Designing an antibody against an archaeal nuclease domain protein

The target is the Phage-Barnase-EndoU-ColicinE5/D-RelE like nuclease 2 domain-containing protein from the TACK group.

Target sequence: MPFVFETAAYDGKIIRLTETQWLHVVFFHPELEGEQKKMKEVLENPEIVVRGATEDTKICYKFYPSTPVASKYLAVVVKVLDREGFIVTSYFTEGVRRGEVLWRKTAS

Starting antibody Fv, numbered sequentially along each chain (H: is heavy, L: is light, and target residues take no prefix): VH: EVQLVESGGGLVQPGGSLRLSCAASGFTFSKYIMTWVRQAPGKGLEWVSYIIKSESLAYYADSVKGRFTISRDNSKNTLYLQMNSLRAEDTAVYYCARLVTTRSSKYFDVWGQGTLVTVSS VL: DIQMTQSPSSLSASVGDRVTITCQASQDIGNGLNWYQQKPGKAPKLLIYDASKLQTGVPSRFSGSGSGTDFTFTISSLQPEDIATYYCQQFGTLPLTFGQGTKVEIK

The two are predicted to dock like this:
């Protein structure tokens, strides 16, 4: 399975973006084409991580002052498996989803 | 004026190959996902493939995967479809189309006139 | 793959009639549906996107409605230039799929 990238996330898990999922992300969120370095950065150094729509998904967020759209947060949705994870989708958004906080950057 | 013009269609025998081209003008070609859609004579529309803006990756319908290759040259404002191992069921008018993508919308707003590919002995 | 089923396959109507075409998706696609018009010998032309939004330059007699799995396309008063085949197309998931088309003729 070819990958666009893989990286060790903030929690040490290896997270991968497949070519098939990248095609899906760009099709549904075209403003992300060319932003895969930011997606990688969000996984490595998020500001906040919340539970996703299912118990095995989480959403990593990071604020960016300059983006191709009005929304300044980049969300990266990850499906978590035992020792690894995969990006499900990604999008720019105006704020962090309300819900269970799984992790937050130290300063609080 | 925004235009797409297909070329390269013709008669080819089963097992043969053909390369289609689509010349784009009147818009910034490199900013759009581009696609091929085909229509067999007297039949409906069938999506074939799309290619992302950066020339790097493409998605294919199962019916053509492994036989067809979509490509683009952003410096020449041209989309291509390389068709190999052609079969009778590939006989169709082939359209190139521009995909408009917004936050919530995806649609084919500009189509070429089509080029006919006939696969027959 | 999502199958798109249009009804009817063809119809005949008089100028001025209200024409209704339906499209059913095999799975929920939200509002991820477009309508295209194809006149004989011509390329398809976008009329309606996101189920109900009218493309620029398209006459207001054309409209669309619906969400989820059931969608409707309406010509409020059929005109002679509306002779065409009409296609729905979903973009709720990949691969992209079209309905089989509805041929509209004048009596």
């Amino acid at each position: 399975m070819p990958f666009v990238f893989e990286t060790a996330a903030y929690d040490g898990k290896i997270i991968r973006l497949t070519e098939t999922q990248w095609l899906h992300v760009v099709f549904f969120h075209p403003e992300l084409e060319g932003e895969q370095k930011k997606m990688k950065e969000v996984l490595e150094n998020p500001e906040i991580v919340v539970r996703g729509a299912t118990e095995d998904t989480k959403i990593c967020y990071k604020f960016y002052p300059s983006t191709p759209v009005a929304s300044k947060y980049l969300a990266v949705v990850v499906k978590v498996l035992d020792r690894e994870g995969f990006i499900v989708t990604s999008y720019f958004t105006e704020g962090v989803r309300r819900g269970e906080v799984l992790w937050r950057k130290t300063a609080s | 004026e925004v235009q797409l013009v297909e070329s390269g269609g013709g008669l080819v025998q089963p097992g043969g190959s053909l390369r289609l081209s689509c010349a784009a003008s009147g818009f910034t070609f490199s900013k759009y996902i581009m696609t091929w859609v085909r229509q067999a004579p007297g039949k409906g529309l069938e999506w074939v493939s799309y290619i992302i803006k950066s020339e790097s990756l493409a998605y294919y319908a199962d019916s053509v995967k492994g036989r067809f290759t979509i490509s683009r040259d952003n410096s020449k404002n041209t989309l291509y479809l390389q068709m190999n191992s052609l079969r009778a069921e590939d006989t169709a008018v082939y359209y190139c189309a521009r995909l408009v993508t917004t936050r919530s919308s995806k649609y084919f707003d500009v189509w070429g006139q089509g080029t006919l590919v006939t696969v027959s002995s | 793959d999502i199958q798109m089923t249009q009804s009817p396959s063809s119809l005949s109507a008089s100028v001025g009639d209200r024409v209704t075409i339906t499209c059913q998706a095999s799975q929920d696609i939200g509002n991820g549906l477009n309508w295209y018009q194809q006149k004989p010998g011509k390329a398809p032309k976008l009329l309606i996107y996101d189920a109900s939004k009218l493309q620029t330059g398209v006459p207001s007699r054309f409209s669309g409605s619906g969400s989820g799995t059931d969608f409707t396309f309406t010509i409020s008063s059929l005109q002679p230039e509306d002779i065409a085949t009409y296609y729905c197309q979903q973009f709720g998931t990949l691969p992209l799929t079209f309905g089989q088309g509805t041929k509209v003729e004048i009596k």

Every structure and outcome here is computed, and none comes from measurement.

1. Problem: How does T to N at position H:101, in CDR-H3, compare with the starting antibody, our first reference? Solution: It is predicted to outperform it. H:N101 keeps threonine's contact with P30 and adds a hydrogen bond to the F27 backbone, which its longer amide probably reaches more easily. Nearby, H:R103 meets E31 and H:K106 also bonds to the F27 backbone, while CDR-H2 gives up some contacts. This design becomes the reference.

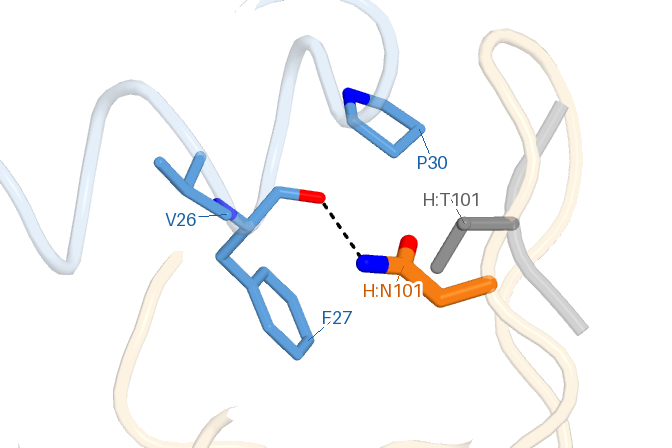
T to N at H:101, with the old side chain gray, the new one orange, and target residues V26, F27 and P30 blue. Each close-up shows one of several predicted models, with close polar atoms joined by dashes; only those that persist from model to model count as bonds in the text.

2. Problem: With Y to F at position H:50, L to Y at H:57 and F to L at L:91, is binding tightened or loosened? Solution: Tightened, the prediction suggests. In CDR-H2, H:F50 loses the hydroxyl's bond to the L23 backbone but stays against F27. The larger H:Y57 extends beyond E19 and L23 to V4 and W22, and L:L91 in CDR-L3 meets F27. Broader packing may explain the gain, though no mutation can take sole credit. All three carry forward.

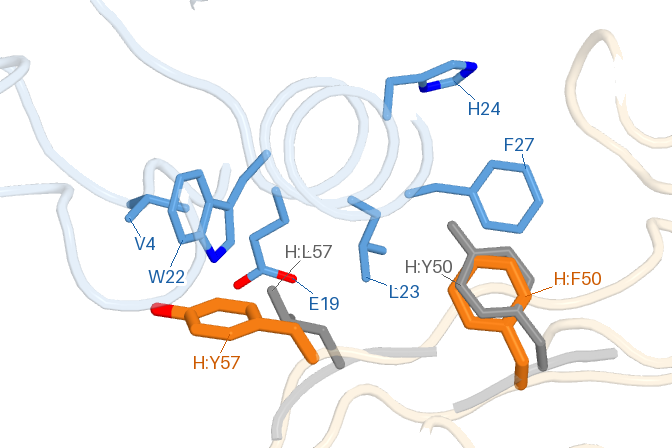
L to Y at H:57 and Y to F at H:50, with V4, E19, W22, L23, H24 and F27.

3. Problem: Which way does S to I at position H:54, in CDR-H2, shift affinity? Solution: Neither way; predicted affinity is about unchanged. Serine only grazes E33, whereas isoleucine rests against it and makes a backbone hydrogen bond, and H:K53 gains a salt bridge to it. These additions bring no clear benefit, so the reference stands.

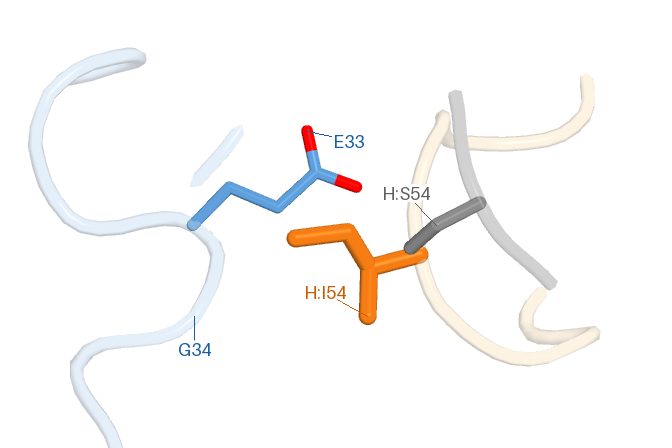
S to I at H:54, beside E33 and G34.

4. Problem: In what direction, if any, do I to W at position H:33 and Q to H at L:55 move binding? Solution: Upward, as modelled. In CDR-H1, isoleucine has no lasting contact, but tryptophan reaches V26, F27 and E33 and hydrogen-bonds to E33. An indole, with its broad ring and NH donor, suits this partly greasy, partly acidic patch. H:L99 loses F27 and L:L94 loses F28. Position L:55 stays off the target, so tryptophan is the likelier cause, though it is not tested alone. Both mutations join the reference.

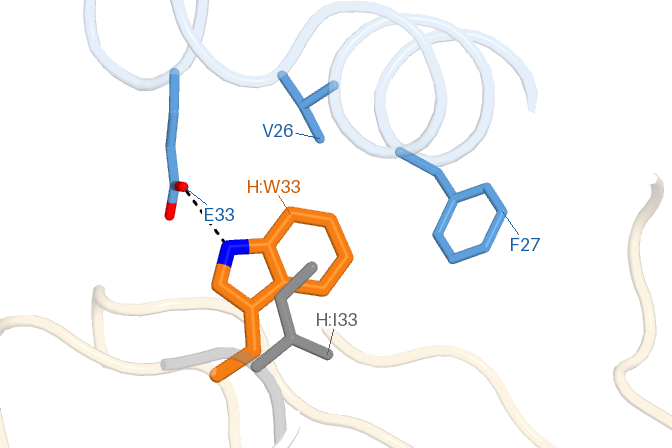
I to W at H:33, with V26, F27 and E33.

5. Problem: How does K to R at position H:53, in CDR-H2, compare with the reference? Solution: It matches it closely in predicted affinity. Arginine keeps lysine's packing and backbone hydrogen bond with E33 and adds a salt bridge, whose value may be offset by the cost of shedding water. Lysine stays.

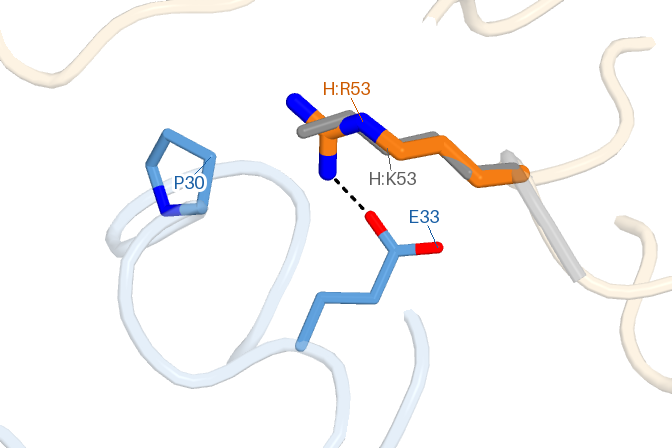
K to R at H:53, near P30 and E33.

6. Problem: Do F to I at position H:50, N to P at H:101 and K to I at H:106 tighten or loosen binding? Solution: They loosen it greatly in the prediction. All three original residues engage F27, and H:N101 now also bonds to the V26 backbone. Proline and isoleucine side chains cannot donate hydrogen bonds, a plausible cause, but the complex is too uncertain to reveal the new contacts. The design is dropped.

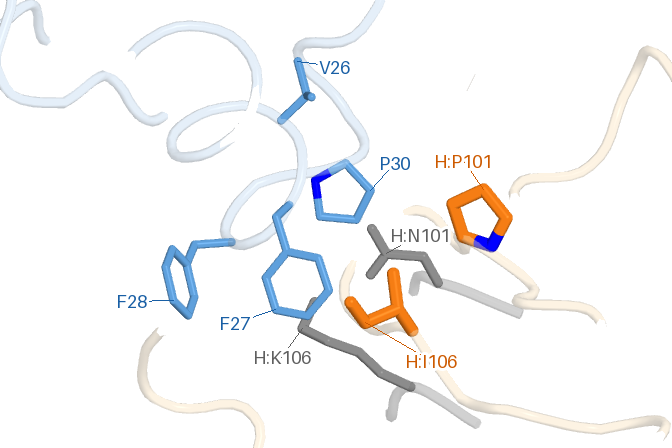
K to I at H:106 and N to P at H:101, with V26, F27, F28 and P30.

7. Problem: Which way does affinity shift with K to R at position H:53 and L to F at H:99? Solution: Neither way, by the computed result. Arginine again pairs with E33, and H:F99 in CDR-H3 reaches F27, which leucine no longer does. H:W33 loses its packing against E33. F27 may already be well enough covered, and the reference is retained.

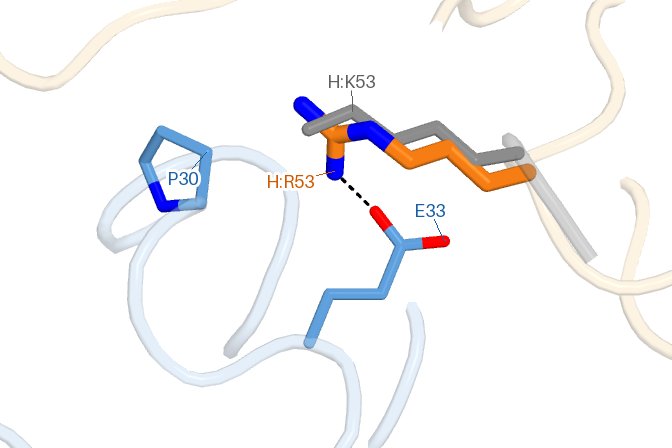
K to R at H:53, alongside P30 and E33.

8. Problem: Where, if anywhere, does L to F at position L:94, in CDR-L3, move binding? Solution: Downward, according to the prediction. Phenylalanine keeps leucine's contacts with H24 and F27 and adds L23, while H:Y59 loses H24. The ring may crowd this part of the helix, although the contacts alone do not settle it. Leucine remains.

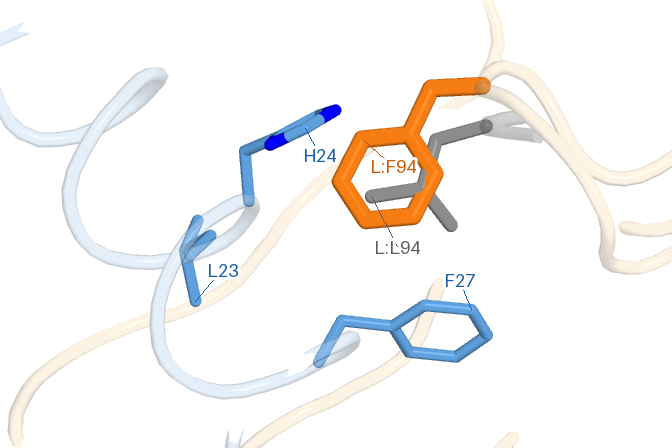
L to F at L:94, with L23, H24 and F27.

9. Problem: How does combining K to R at position H:53, S to I at H:54 and T to Y at L:93 compare with the reference? Solution: The two are predicted to be closely matched. The heavy-chain mutations add a salt bridge, packing and a backbone hydrogen bond at E33, while H:W33 stops leaning on it. In CDR-L3, tyrosine merely brushes F28, as threonine does. Nothing carries forward.

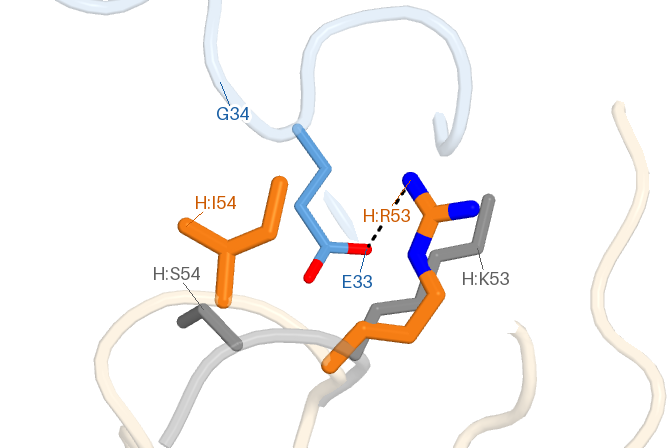
K to R at H:53 and S to I at H:54, with E33 and G34.

10. Problem: With K to R at position H:53, S to I at H:54 and F to L at H:108, is binding tighter or looser? Solution: Seemingly neither, as modelled. The same exchange of contacts occurs around E33, and H:E55 gains a hydrogen bond to Q36. Neither side chain at H:108, in CDR-H3, holds onto the target. The reference stays.

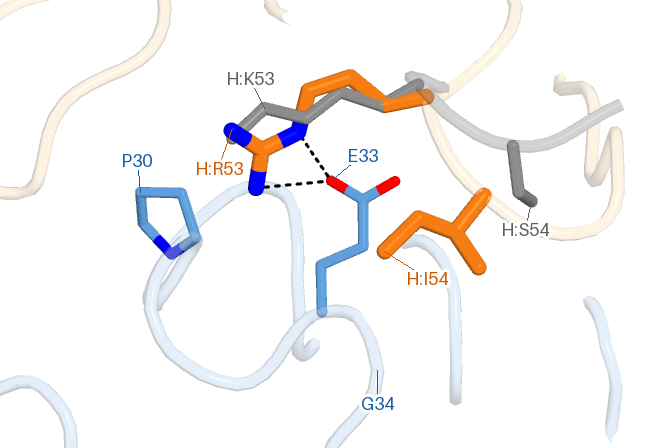
K to R at H:53 and S to I at H:54, near P30, E33 and G34.

11. Problem: Which way do Y to T at position H:57 and L to V at L:94 shift affinity? Solution: Downward; predicted affinity drops sharply. Threonine keeps L23 but loses V4, E19 and W22. Valine keeps F27 but loses H24, as does H:Y59. Both smaller side chains probably leave the helix less covered, though their shares of the loss cannot be separated. Neither is kept.

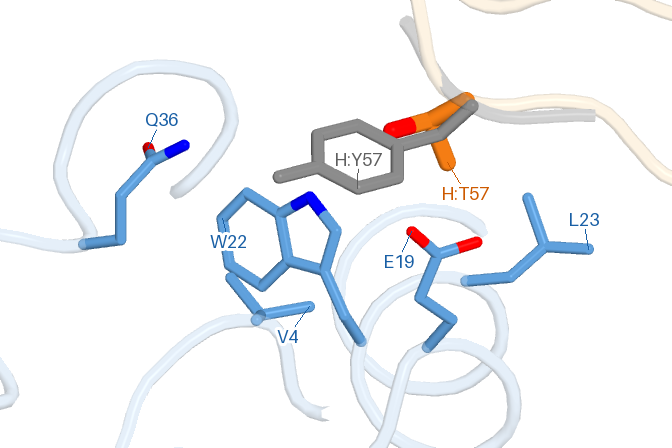
Y to T at H:57, with V4, E19, W22, L23 and Q36.

12. Problem: In what direction, if any, does T to Y at position L:93 alone move binding? Solution: Predicted binding stays put. Either residue only skims F28, so the ring seems to find little to bury. L:L94 regains F28 without evident benefit, and threonine stays.

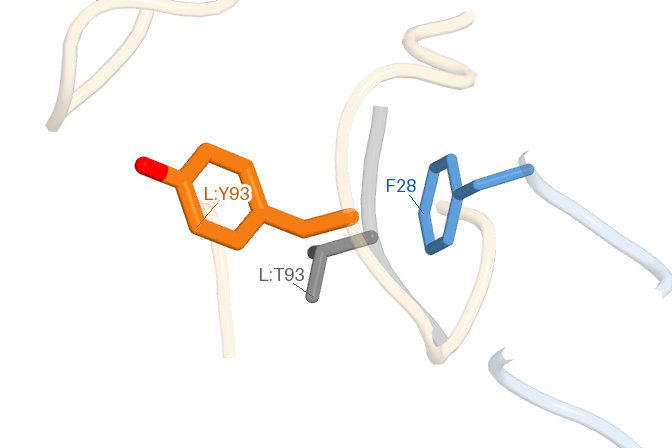
T to Y at L:93, beside F28.

13. Problem: How do K to R at position H:53 and S to I at H:54 fare against the reference? Solution: They match it closely in computed affinity. Arginine forms its salt bridge as H:W33 loses its E33 packing, and here isoleucine, like serine, hardly reaches E33. These changes may cancel, and the reference holds.

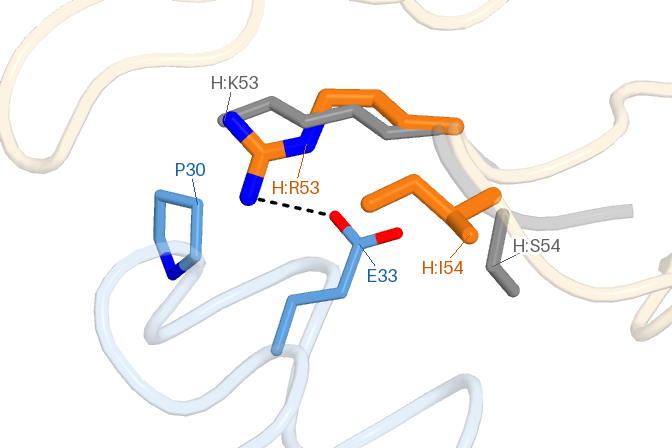
K to R at H:53 and S to I at H:54, with P30 and E33.

14. Problem: With H:W33 now present, does S to I at position H:54 tighten or loosen binding? Solution: Neither, the prediction suggests. Isoleucine's contact with E33 is as faint as serine's. H:K53 gains a salt bridge to E33 and H:E55 a hydrogen bond to Q36, while H:W33 loses packing with E33 and H:Y59 with H24. Serine is retained.

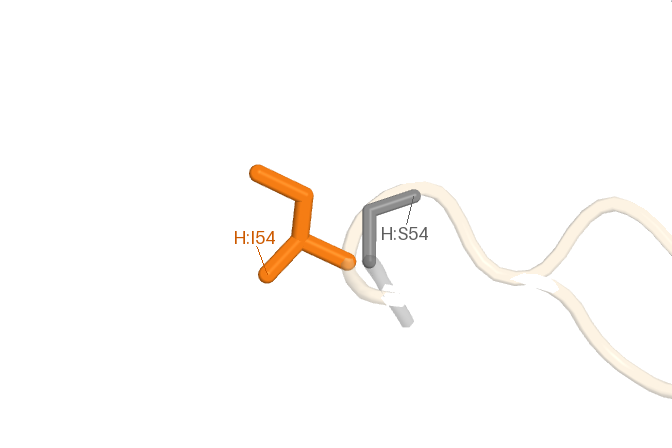
S to I at H:54, with no target residue near enough to draw.

15. Problem: Which way does affinity go with Y to V at position H:59, R to K at H:103 and K to V at H:106? Solution: Downward; it is expected to drop. In CDR-H2, H:V59 keeps L23 but loses H24. In CDR-H3, H:K103 lacks arginine's packing against E31 and V69, and H:V106 still touches F27 but loses F28 and the bond to the F27 backbone. Shorter reach and a missing donor probably contribute. The reference stands.

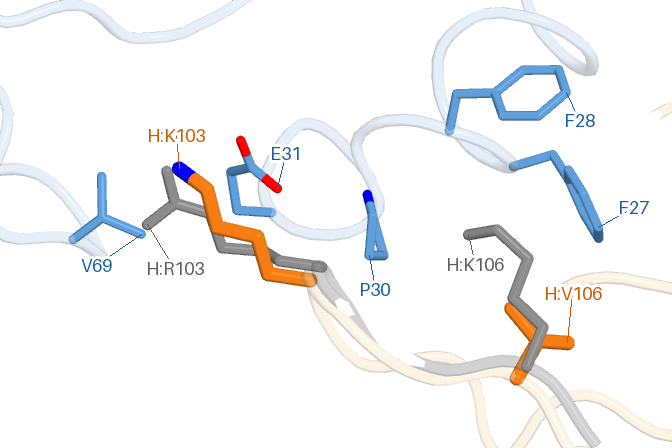
R to K at H:103 and K to V at H:106, with F27, F28, P30, E31 and V69.

16. Problem: In what direction, if any, do S to Y at position H:54, Y to K at H:57 and Y to E at H:59 move binding? Solution: Downward, as computed. H:K57 gains a salt bridge to E19 but gives up V4 and W22. H:E59 only brushes T20 and L23, where tyrosine lies against L23 and H24, and H:54 remains marginal. Charge appears a poor substitute for aromatic packing here, and the design is set aside.

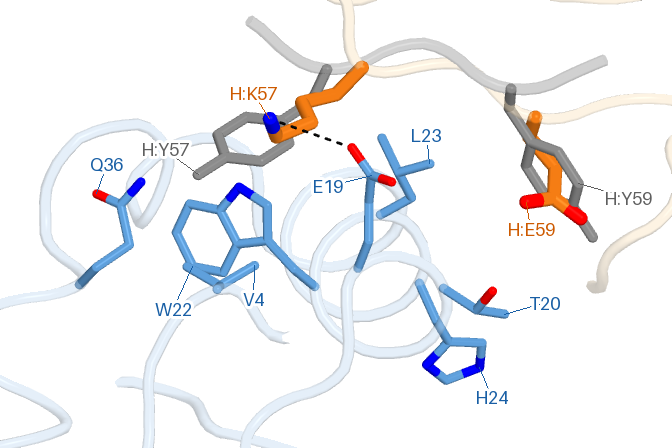
Y to K at H:57 and Y to E at H:59, with V4, E19, T20, W22, L23, H24 and Q36.

17. Problem: How does K to H at position H:53 compare with the reference? Solution: It falls short in predicted affinity. Histidine keeps lysine's contacts with E33 and adds a hydrogen bond. H:W33 loses its E33 packing, but that also happens in neutral designs, so the contacts do not explain the drop. Since arginine is tolerated, the mostly uncharged histidine may lack a useful positive charge. Lysine stays.

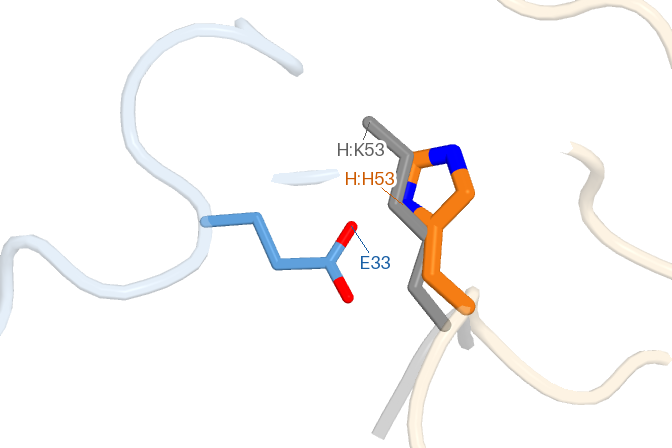
K to H at H:53, beside E33.

The best design overall is design 4, predicted to bind far better than the start. It carries H:W33, H:F50, H:Y57, H:N101, L:H55 and L:L91.

Final sequence: VH: EVQLVESGGGLVQPGGSLRLSCAASGFTFSKYWMTWVRQAPGKGLEWVSFIIKSESYAYYADSVKGRFTISRDNSKNTLYLQMNSLRAEDTAVYYCARLVNTRSSKYFDVWGQGTLVTVSS VL: DIQMTQSPSSLSASVGDRVTITCQASQDIGNGLNWYQQKPGKAPKLLIYDASKLHTGVPSRFSGSGSGTDFTFTISSLQPEDIATYYCQQLGTLPLTFGQGTKVEIK

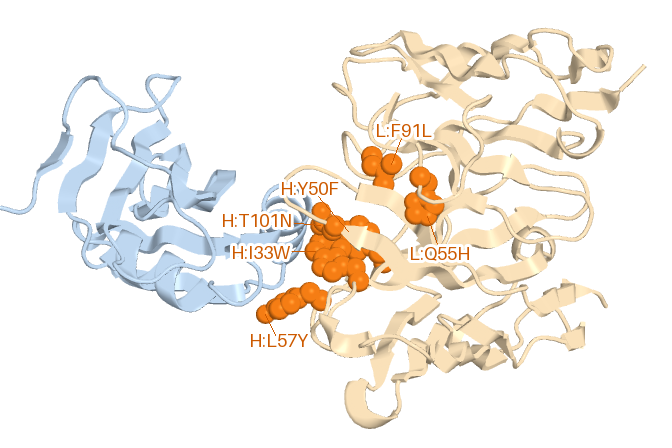
The final complex, with the target pale blue, the binder pale orange and side chains that differ from the start as orange spheres.

The predictions favor a binder that covers the target's helical surface from E19 to F28. F27 is the hub, surrounded by aromatic H:W33 and H:F50, the leucines L:L94 and L:L96, and H:K106. Tyrosine at H:57 spans V4, E19, W22 and L23, and tyrosine at H:59 covers L23 and H24.

They also favor hydrogen-bond donors at H:101 and H:106 for the backbone around V26 and F27, and tryptophan at H:33 to link that patch to E33. Lysine or arginine suits H:53 beside E33, while the long H:R103 reaches E31 and V69.

They disfavor phenylalanine at L:94 and histidine at H:53. On the evidence of combined mutations, they also argue against small or charged residues at H:57 and H:59, a shorter side chain at L:94, and nonpolar replacements for the CDR-H3 donors. Extra contacts to E33 from H:53 and H:54, or more bulk at L:93, bring no predicted gain.